# Fitting a nanobody to a PadR-like regulator

The surface covered by this nanobody centres on a helix, where a small hydrophobic patch of leucine and alanine lies beside a lysine and several acidic side chains, with loops on either side. It belongs to the target, a PadR-like family transcriptional regulator from Halobacteria. All structures and binding outcomes described here are computed predictions, not laboratory measurements.

Target sequence: MDDLTGFQRDILYVIAGGDQLNGLAIKAELEDYYETEVHHGRLYPNLDTLGNKGLIEKGEVDRRSNYYALMARGQREIKARQAWEEQYIALSTGESTAEESTDEDEGGDDTKTESTGGELAE

Starting nanobody, numbered sequentially along the chain: EVQLVESGGGLVQPGGSLTLSCAASGSTISRYVLAWYRQAPGKKRELVAGIYRRGSLDYMDSVKGRFTISRDNAKNSVYLQMNSLRAEDTAVYYCAAIGALRRYRGDYWGQGTLVTVSS

In silico complex, binder last:
């Protein structure tokens, strides 16, 4: 995660939230979040970079040209990042995120360091 | 939940024009990415054009300048204007509505409309 740009991290999270997404779906989610256009020429080279780093896979389906999905390393990297982030946000994992935008809540109850240590050594 | 019906396909000579229409029902199209795909016999389905929720557009390189995607939210419809048609544009054209991951999940597809470009 530390070797990724902010844009590459955002792409990785979008892919994690879906199930075998095509590039149209990824672009649309980013445009909704950024509230500005995400150009094809920016998105697809960054998808290639994430694939070359072994974080995502690119495949094909009959009804869609291409899809993108997390590889096992990508799943582990996201889990590790979320656990690390929680130490500083004082939010519980999952439930606080589903309930609120950000962080006005008091200290997070899943600040248990075990969740931040769930990172795999592969 | 979203139903899509394409129309406007047919036989046309090279250099000719067609307008494809896709009427949606069951939900408003403003919540979806709308796209036209095509599939020629023996080929993989490919994206032709897309229009995103915030109005940005995509076109495949071979159709840029010849095809125009548009939508009319009031008529709950999406269109593909096809000009300067070529034999390689012959395919079944599909309308698609692609939902948001967190709100309007799912991809919806029409049955397709055949476009044949032949002398």
């Amino acid at each position: 995660m530390d070797d990724l740009t902010g844009f590459q991290r955002d792409i990785l999270y979008v892919i994690a939230g879906g199930d075998q997404l095509n590039g149209l779906a990824i672009k649309a989610e980013l445009e909704d979040y950024y509230e500005t256009e995400v150009h094809h020429g920016r998105l697809y080279p960054n998808l290639d970079t994430l694939g070359n780093k072994g974080l995502i896979e690119k495949g094909e389906v009959d009804r869609r040209s291409n899809y993108y999905a997390l590889m096992a390393r990508g799943q582990r990297e996201i889990k590790a990042r979320q656990a690390w982030e929680e130490q500083y946000i004082a939010l519980s994992t999952g439930e606080s995120t589903a309930e609120e935008s950000t962080d006005e809540d008091e200290g997070g109850d899943d600040t248990k360091t075990e969740s931040t240590g769930g990172e795999l050594a592969e | 939940e979203v139903q899509l019906v394409e129309s406007g396909g047919g036989l046309v000579q090279p250099g000719g024009s067609l307008t494809l229409s896709c009427a949606a029902s069951g939900s408003t199209i403003s919540r979806y990415v709308l796209a036209w795909y095509r599939q020629a016999p023996g080929k993989k389905r490919e994206l032709v054009a897309g229009i995103y929720r915030r109005g940005s557009l995509d076109y495949m390189d071979s159709v840029k300048g010849r095809f125009t995607i548009s939508r009319d939210n009031a008529k709950n419809s999406v269109y593909l204007q096809m000009n300067s048609l070529r034999a390689e544009d012959t395919a079944v054209y599909y309308c698609a509505a692609i939902g948001a991951l967190r709100r309007y999940r799912g991809d919806y597809w029409g049955q397709g409309t055949l476009v044949t470009v032949s002398s």

Each variant is built on the running best, and its replacements are carried forward only if it outperforms that design in silico.

## CDR2 and the central helix

The first variant has phenylalanine in place of Arg53, in the binder's CDR2 loop, and predicted binding is greatly reduced. Arg53 forms salt bridges with target Glu29 and Asp32, whereas the variant cannot be placed reliably on the target. A neutral ring probably leaves those carboxylates without a partner.

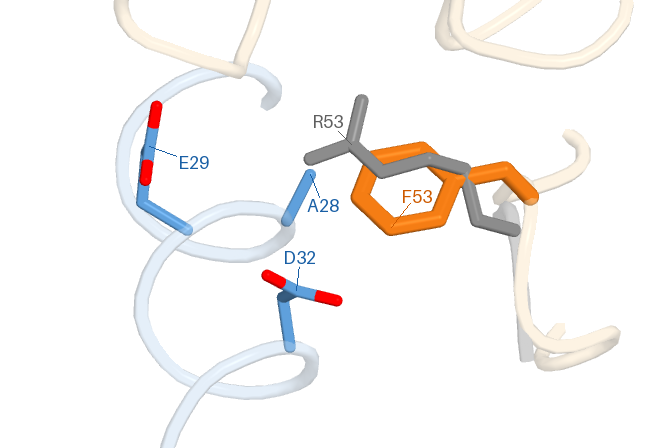
Phenylalanine (orange) in place of Arg53 (gray), with target Ala28, Glu29 and Asp32 (blue). Here and below, any dashes link polar atoms that lie close in one sampled model; the discussion ignores those that don't recur across predictions.

With histidine in place of Tyr52, the nanobody underperforms in silico. The tyrosine lies against target Leu24, Lys27 and Ala28, and without it the binding geometry is uncertain. The smaller, more polar histidine may cover this patch less well.

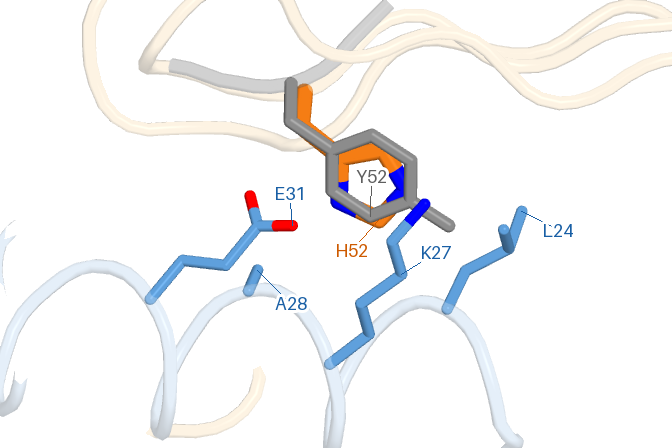
Histidine in place of Tyr52, with target Leu24, Lys27, Ala28 and Glu31.

## The three loops around the helix

Phenylalanine in place of Val33 in CDR1, together with arginine in place of Leu101 in CDR3, is predicted to destabilize the complex severely. Val33 just grazes target Leu24 and Ala28, while Leu101 rests on target Leu21 and Glu29 and hydrogen-bonds to the latter through its backbone. No dependable arrangement emerges for the variant, and either replacement could be responsible.

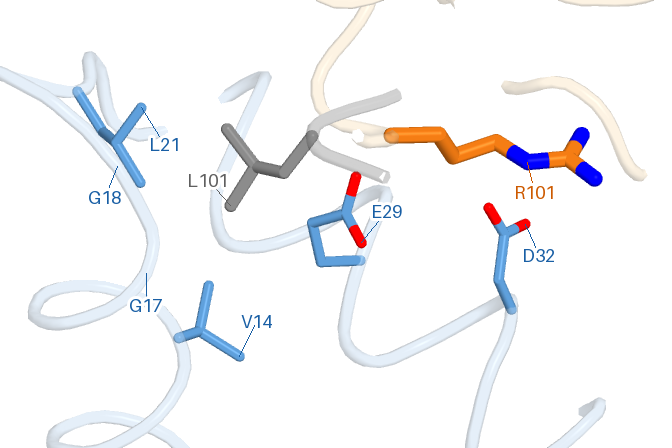
Arginine in place of Leu101, overlaid on the earlier pose, with target residues including Leu21 and Glu29.

Asparagine in place of Arg54 and tyrosine in place of Leu101 make the nanobody far less likely to bind, by the model. Arg54 lies along target Glu31 and Glu35 and hydrogen-bonds to the Glu35 backbone. Asparagine lacks the reach and charge that seem suited to this acidic edge, but the new contacts are unresolved, and the tyrosine may also contribute.

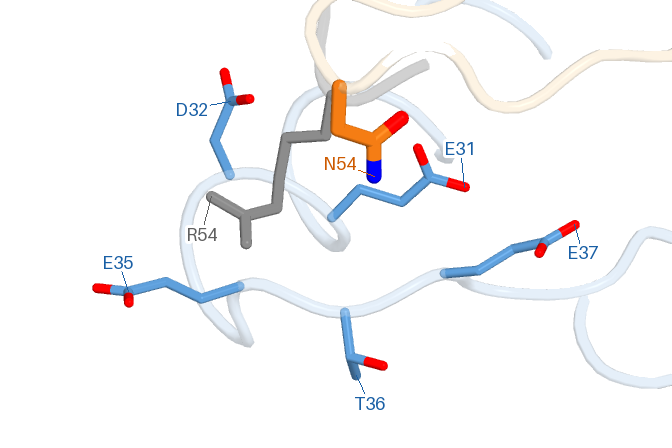
Asparagine in place of Arg54, overlaid on the earlier pose, with target residues including Glu31 and Glu35.

Tyrosine in place of Val33, on its own, sharply reduces predicted binding. Valine's light contact with target Leu24 and Ala28 gives way to an ill-defined complex. There is probably too little room for an aromatic ring, which would also fit the earlier variant with phenylalanine here.

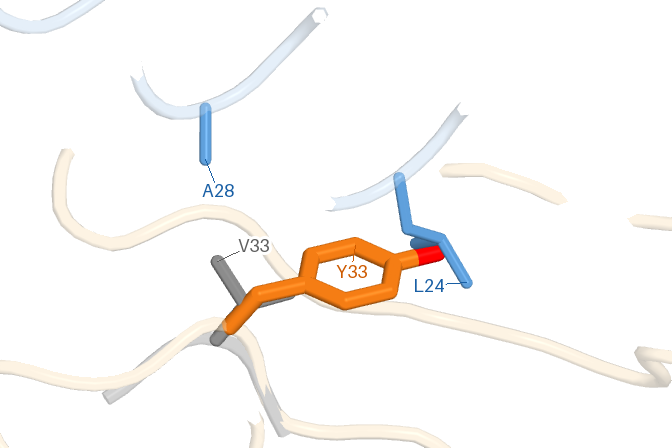
Tyrosine in place of Val33, overlaid on the earlier pose, with target Leu24 and Ala28.

Combining methionine in place of Leu34 with histidine in place of Tyr52 gives a variant that underperforms in silico. Leu34, in CDR1, has no consistent contact with the target, and the variant's placement is uncertain. The outcome resembles that of histidine alone, so losing the tyrosine's fit on the helix may be explanation enough.

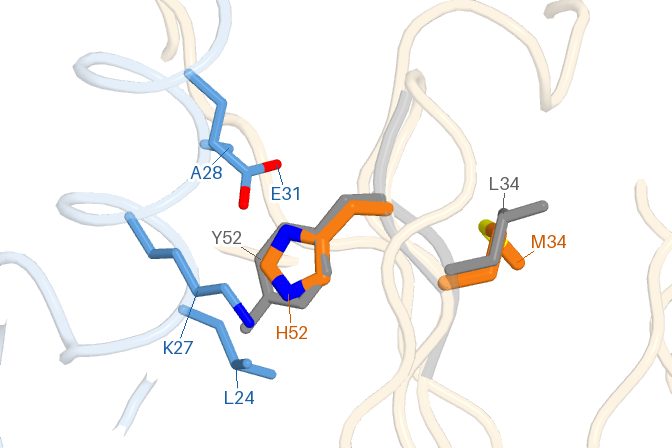
Histidine in place of Tyr52 and methionine in place of Leu34, with target Leu24, Lys27, Ala28 and Glu31.

Predicted binding falls steeply with glutamate in place of Tyr52 and tyrosine in place of Gly99. Tyr52 covers the hydrophobic patch and Gly99, in CDR3, only brushes target Glu29; neither new side chain can be positioned with confidence. Glutamate brings negative charge toward an already acidic helix, and tyrosine adds bulk where there was no side chain, so both are plausible causes.

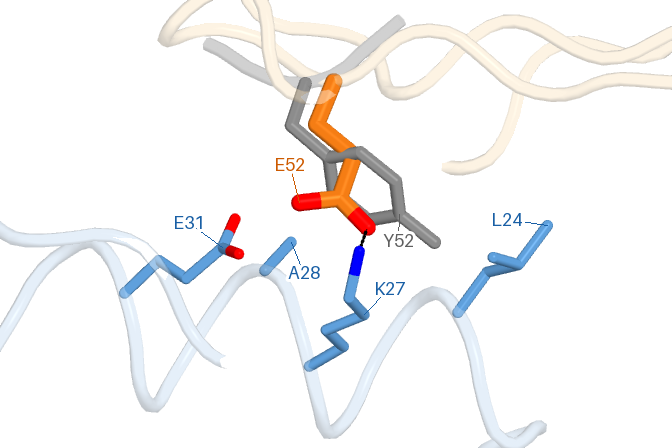
Glutamate in place of Tyr52, with target Leu24, Lys27, Ala28 and Glu31.

Glycine in place of Arg103, in CDR3, improves predicted binding, and this variant becomes the running best. Neither residue holds a lasting contact with the target, but binder Arg53 now presses against target Ala28 and hydrogen-bonds to its backbone. The effect appears indirect: glycine permits backbone angles that other residues resist, and may let the loop settle differently.

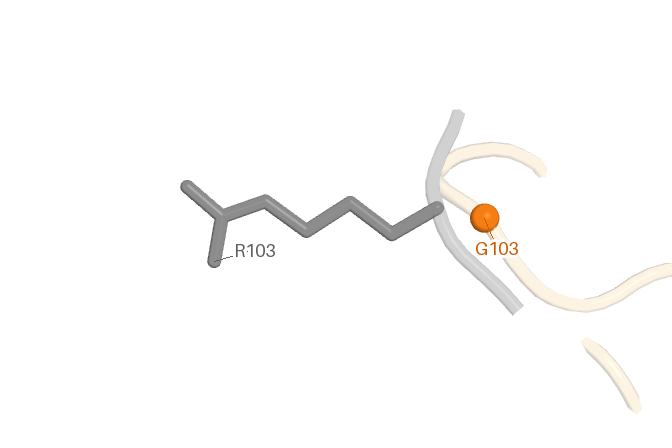
Glycine in place of Arg103, with no target residue close enough to draw.

## The hydrophobic patch and its neighbouring lysine

With Gly103 retained, tyrosine in place of Asp58 is predicted to destabilize the complex greatly. Asp58, in CDR2, makes a salt bridge with target Lys27, while the variant has no well-defined position. Tyrosine cannot supply the negative charge, and its size may add to the cost.

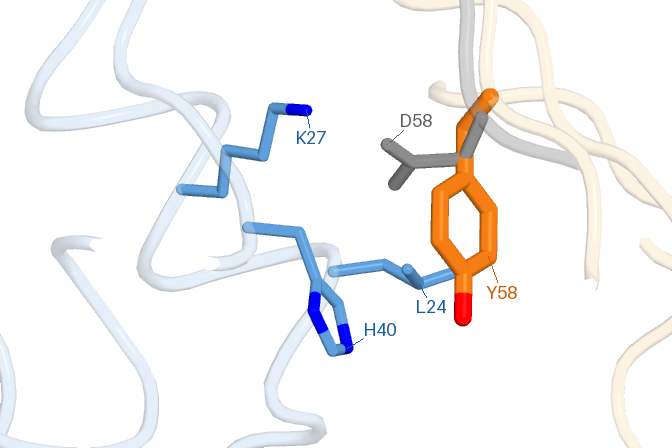
Tyrosine in place of Asp58, overlaid on the earlier pose, with target Leu24, Lys27 and His40.

A variant with proline in place of Tyr52 and serine in place of Asp107 is much less likely to bind, by the model. In the running best, Asp107 of CDR3 only skims target Asn22 and Arg64, while Tyr52 sits on the helix. Proline removes the aromatic ring and constrains the backbone, making it the likelier cause, though the pair is not separated and the new contacts are unclear.

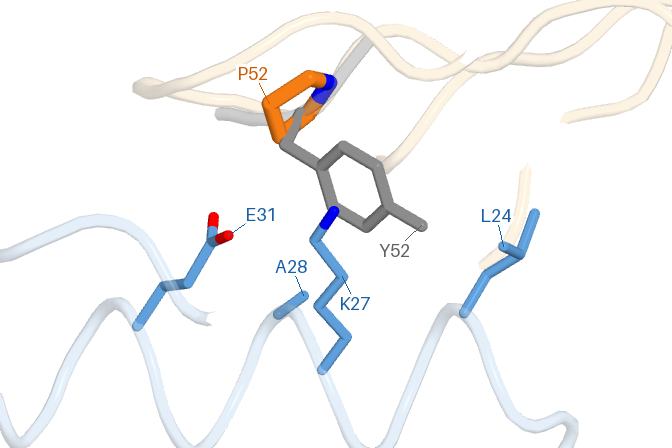
Proline in place of Tyr52, overlaid on the earlier pose, with target Leu24, Lys27, Ala28 and Glu31.

Tryptophan in place of Tyr52 underperforms by a wide margin in silico. No trustworthy arrangement succeeds the tyrosine's contacts with target Leu24, Lys27 and Ala28. Since smaller and larger rings both fare worse, the site seems to select for tyrosine's particular size and shape.

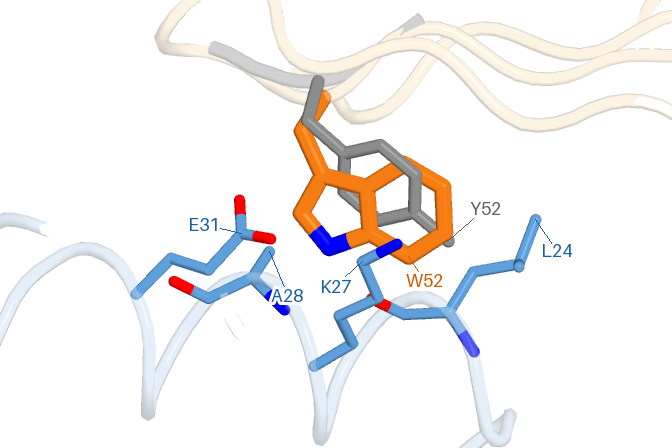
Tryptophan in place of Tyr52, overlaid on the earlier pose, with target Leu24, Lys27, Ala28 and Glu31.

Glutamate in place of Leu57, paired with methionine in place of Ile98, strongly reduces predicted binding. Leu57 in CDR2 lightly touches target Lys27 and Glu37, and Ile98 in CDR3 nestles against target Asn22, Leu24 and Ala25. The variant's geometry is unresolved. Glutamate may be repelled by Glu37, or flexible methionine may fit the patch less snugly than branched isoleucine.

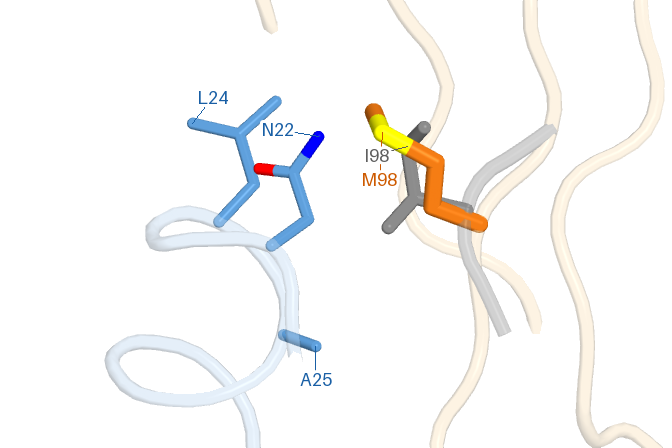
Methionine in place of Ile98, overlaid on the earlier pose, with target Asn22, Leu24 and Ala25.

## CDR3 and the target loop before the helix

Arginine in place of Ser30 and threonine in place of Leu101 are together predicted to stabilize the complex greatly, and both join Gly103 in the running best. Position 30, in CDR1, makes no persistent target contact before or after. Leu101 touches target Val14, Gly17, Leu21 and Glu29 in the preceding design, but threonine keeps none of these contacts, nor the backbone hydrogen bond to Glu29.

The gains lie elsewhere. Binder Arg102 and Tyr104 form backbone-to-backbone hydrogen bonds with target Asp19, and binder Arg54 meets target Asp32, although Arg53 loses its hydrogen bond to target Ala28. A smaller residue at 101 may free CDR3 to lie along the target loop. That would fit the poor results with arginine and tyrosine there, but no variant changes this position alone.

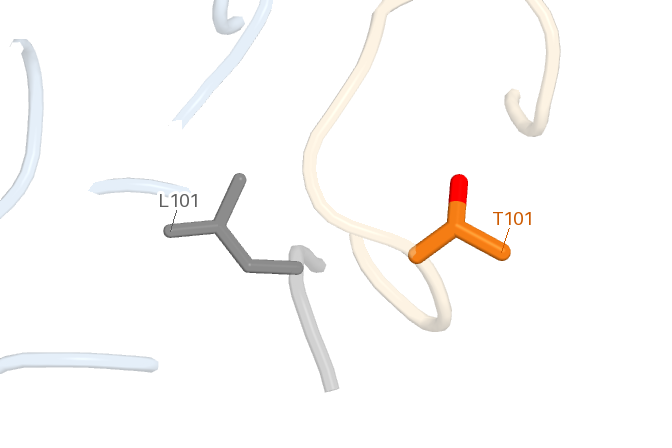
Threonine in place of Leu101, with the old binder overlaid on the new pose and no target residue close enough to draw.

With isoleucine in place of Leu57 and valine in place of Tyr104, predicted binding is reduced. Isoleucine keeps a faint contact with target Glu37 but none with Lys27. Tyr104 lies against target Gln20 and Val61 and pairs its backbone with those of Asp19 and Gln20, whereas valine has no stable contact. Target Asp19 also loses its hydrogen bond to binder Arg102 and its salt bridge to binder Arg105. This points to valine loosening CDR3, without excluding a role for isoleucine.

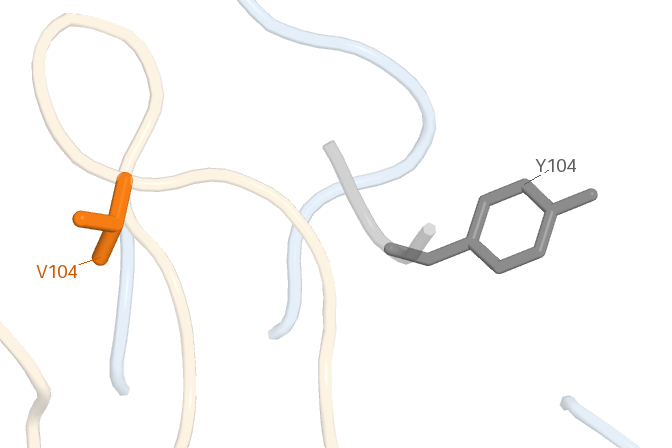
Valine in place of Tyr104, with the old binder overlaid on the new pose and no target residue close enough to draw.

Histidine in place of Tyr52, alongside valine in place of Tyr104, leaves the nanobody far less likely to bind, by the model. Histidine reaches target Leu24 and Lys27 but misses Ala28, as does binder Arg53, and the same CDR3 contacts with the target loop disappear. New contacts from binder Ser56 and Asp58 to target Lys27, and from binder Ala100 to target Glu29, apparently cannot offset weakening both regions at once.

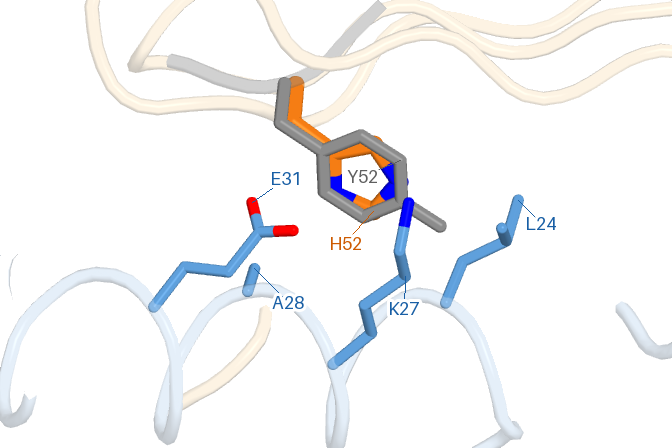
Histidine in place of Tyr52, with target Leu24, Lys27, Ala28 and Glu31.

## The whole interface

The best design overall carries Arg30, Thr101 and Gly103. It far outperforms the starting nanobody in silico, and its interface is predicted with confidence.

Final sequence: EVQLVESGGGLVQPGGSLTLSCAASGSTIRRYVLAWYRQAPGKKRELVAGIYRRGSLDYMDSVKGRFTISRDNAKNSVYLQMNSLRAEDTAVYYCAAIGATRGYRGDYWGQGTLVTVSS

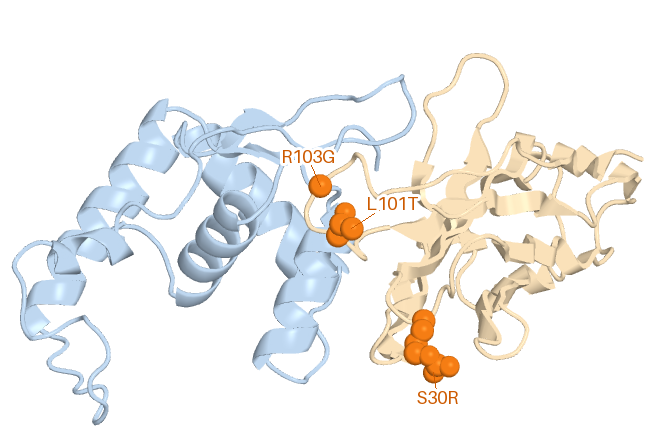
The final complex, with the target in pale blue, the binder in pale orange and the side chains that differ from the start as orange spheres.

The predictions favor a binder that covers the target's Leu24, Ala25 and Ala28 with closely fitting side chains: tyrosine at 52, compact valine at 33 and, less certainly, isoleucine at 98. Around this patch they favor complementary charge, with binder Arg53 and Arg54 facing the acidic residues and Asp58 facing target Lys27. In CDR3, Arg102, Tyr104 and Arg105 hold the target loop at Asp19 and Gln20, accompanied by small residues at 101 and 103 that make no steady contact themselves.

The changes to avoid, by the model, are aromatic bulk at binder position 33, exchanging the salt bridges at 53 or 58 for neutral rings, replacing Tyr52 and, on the evidence of paired replacements, shortening Tyr104 to valine.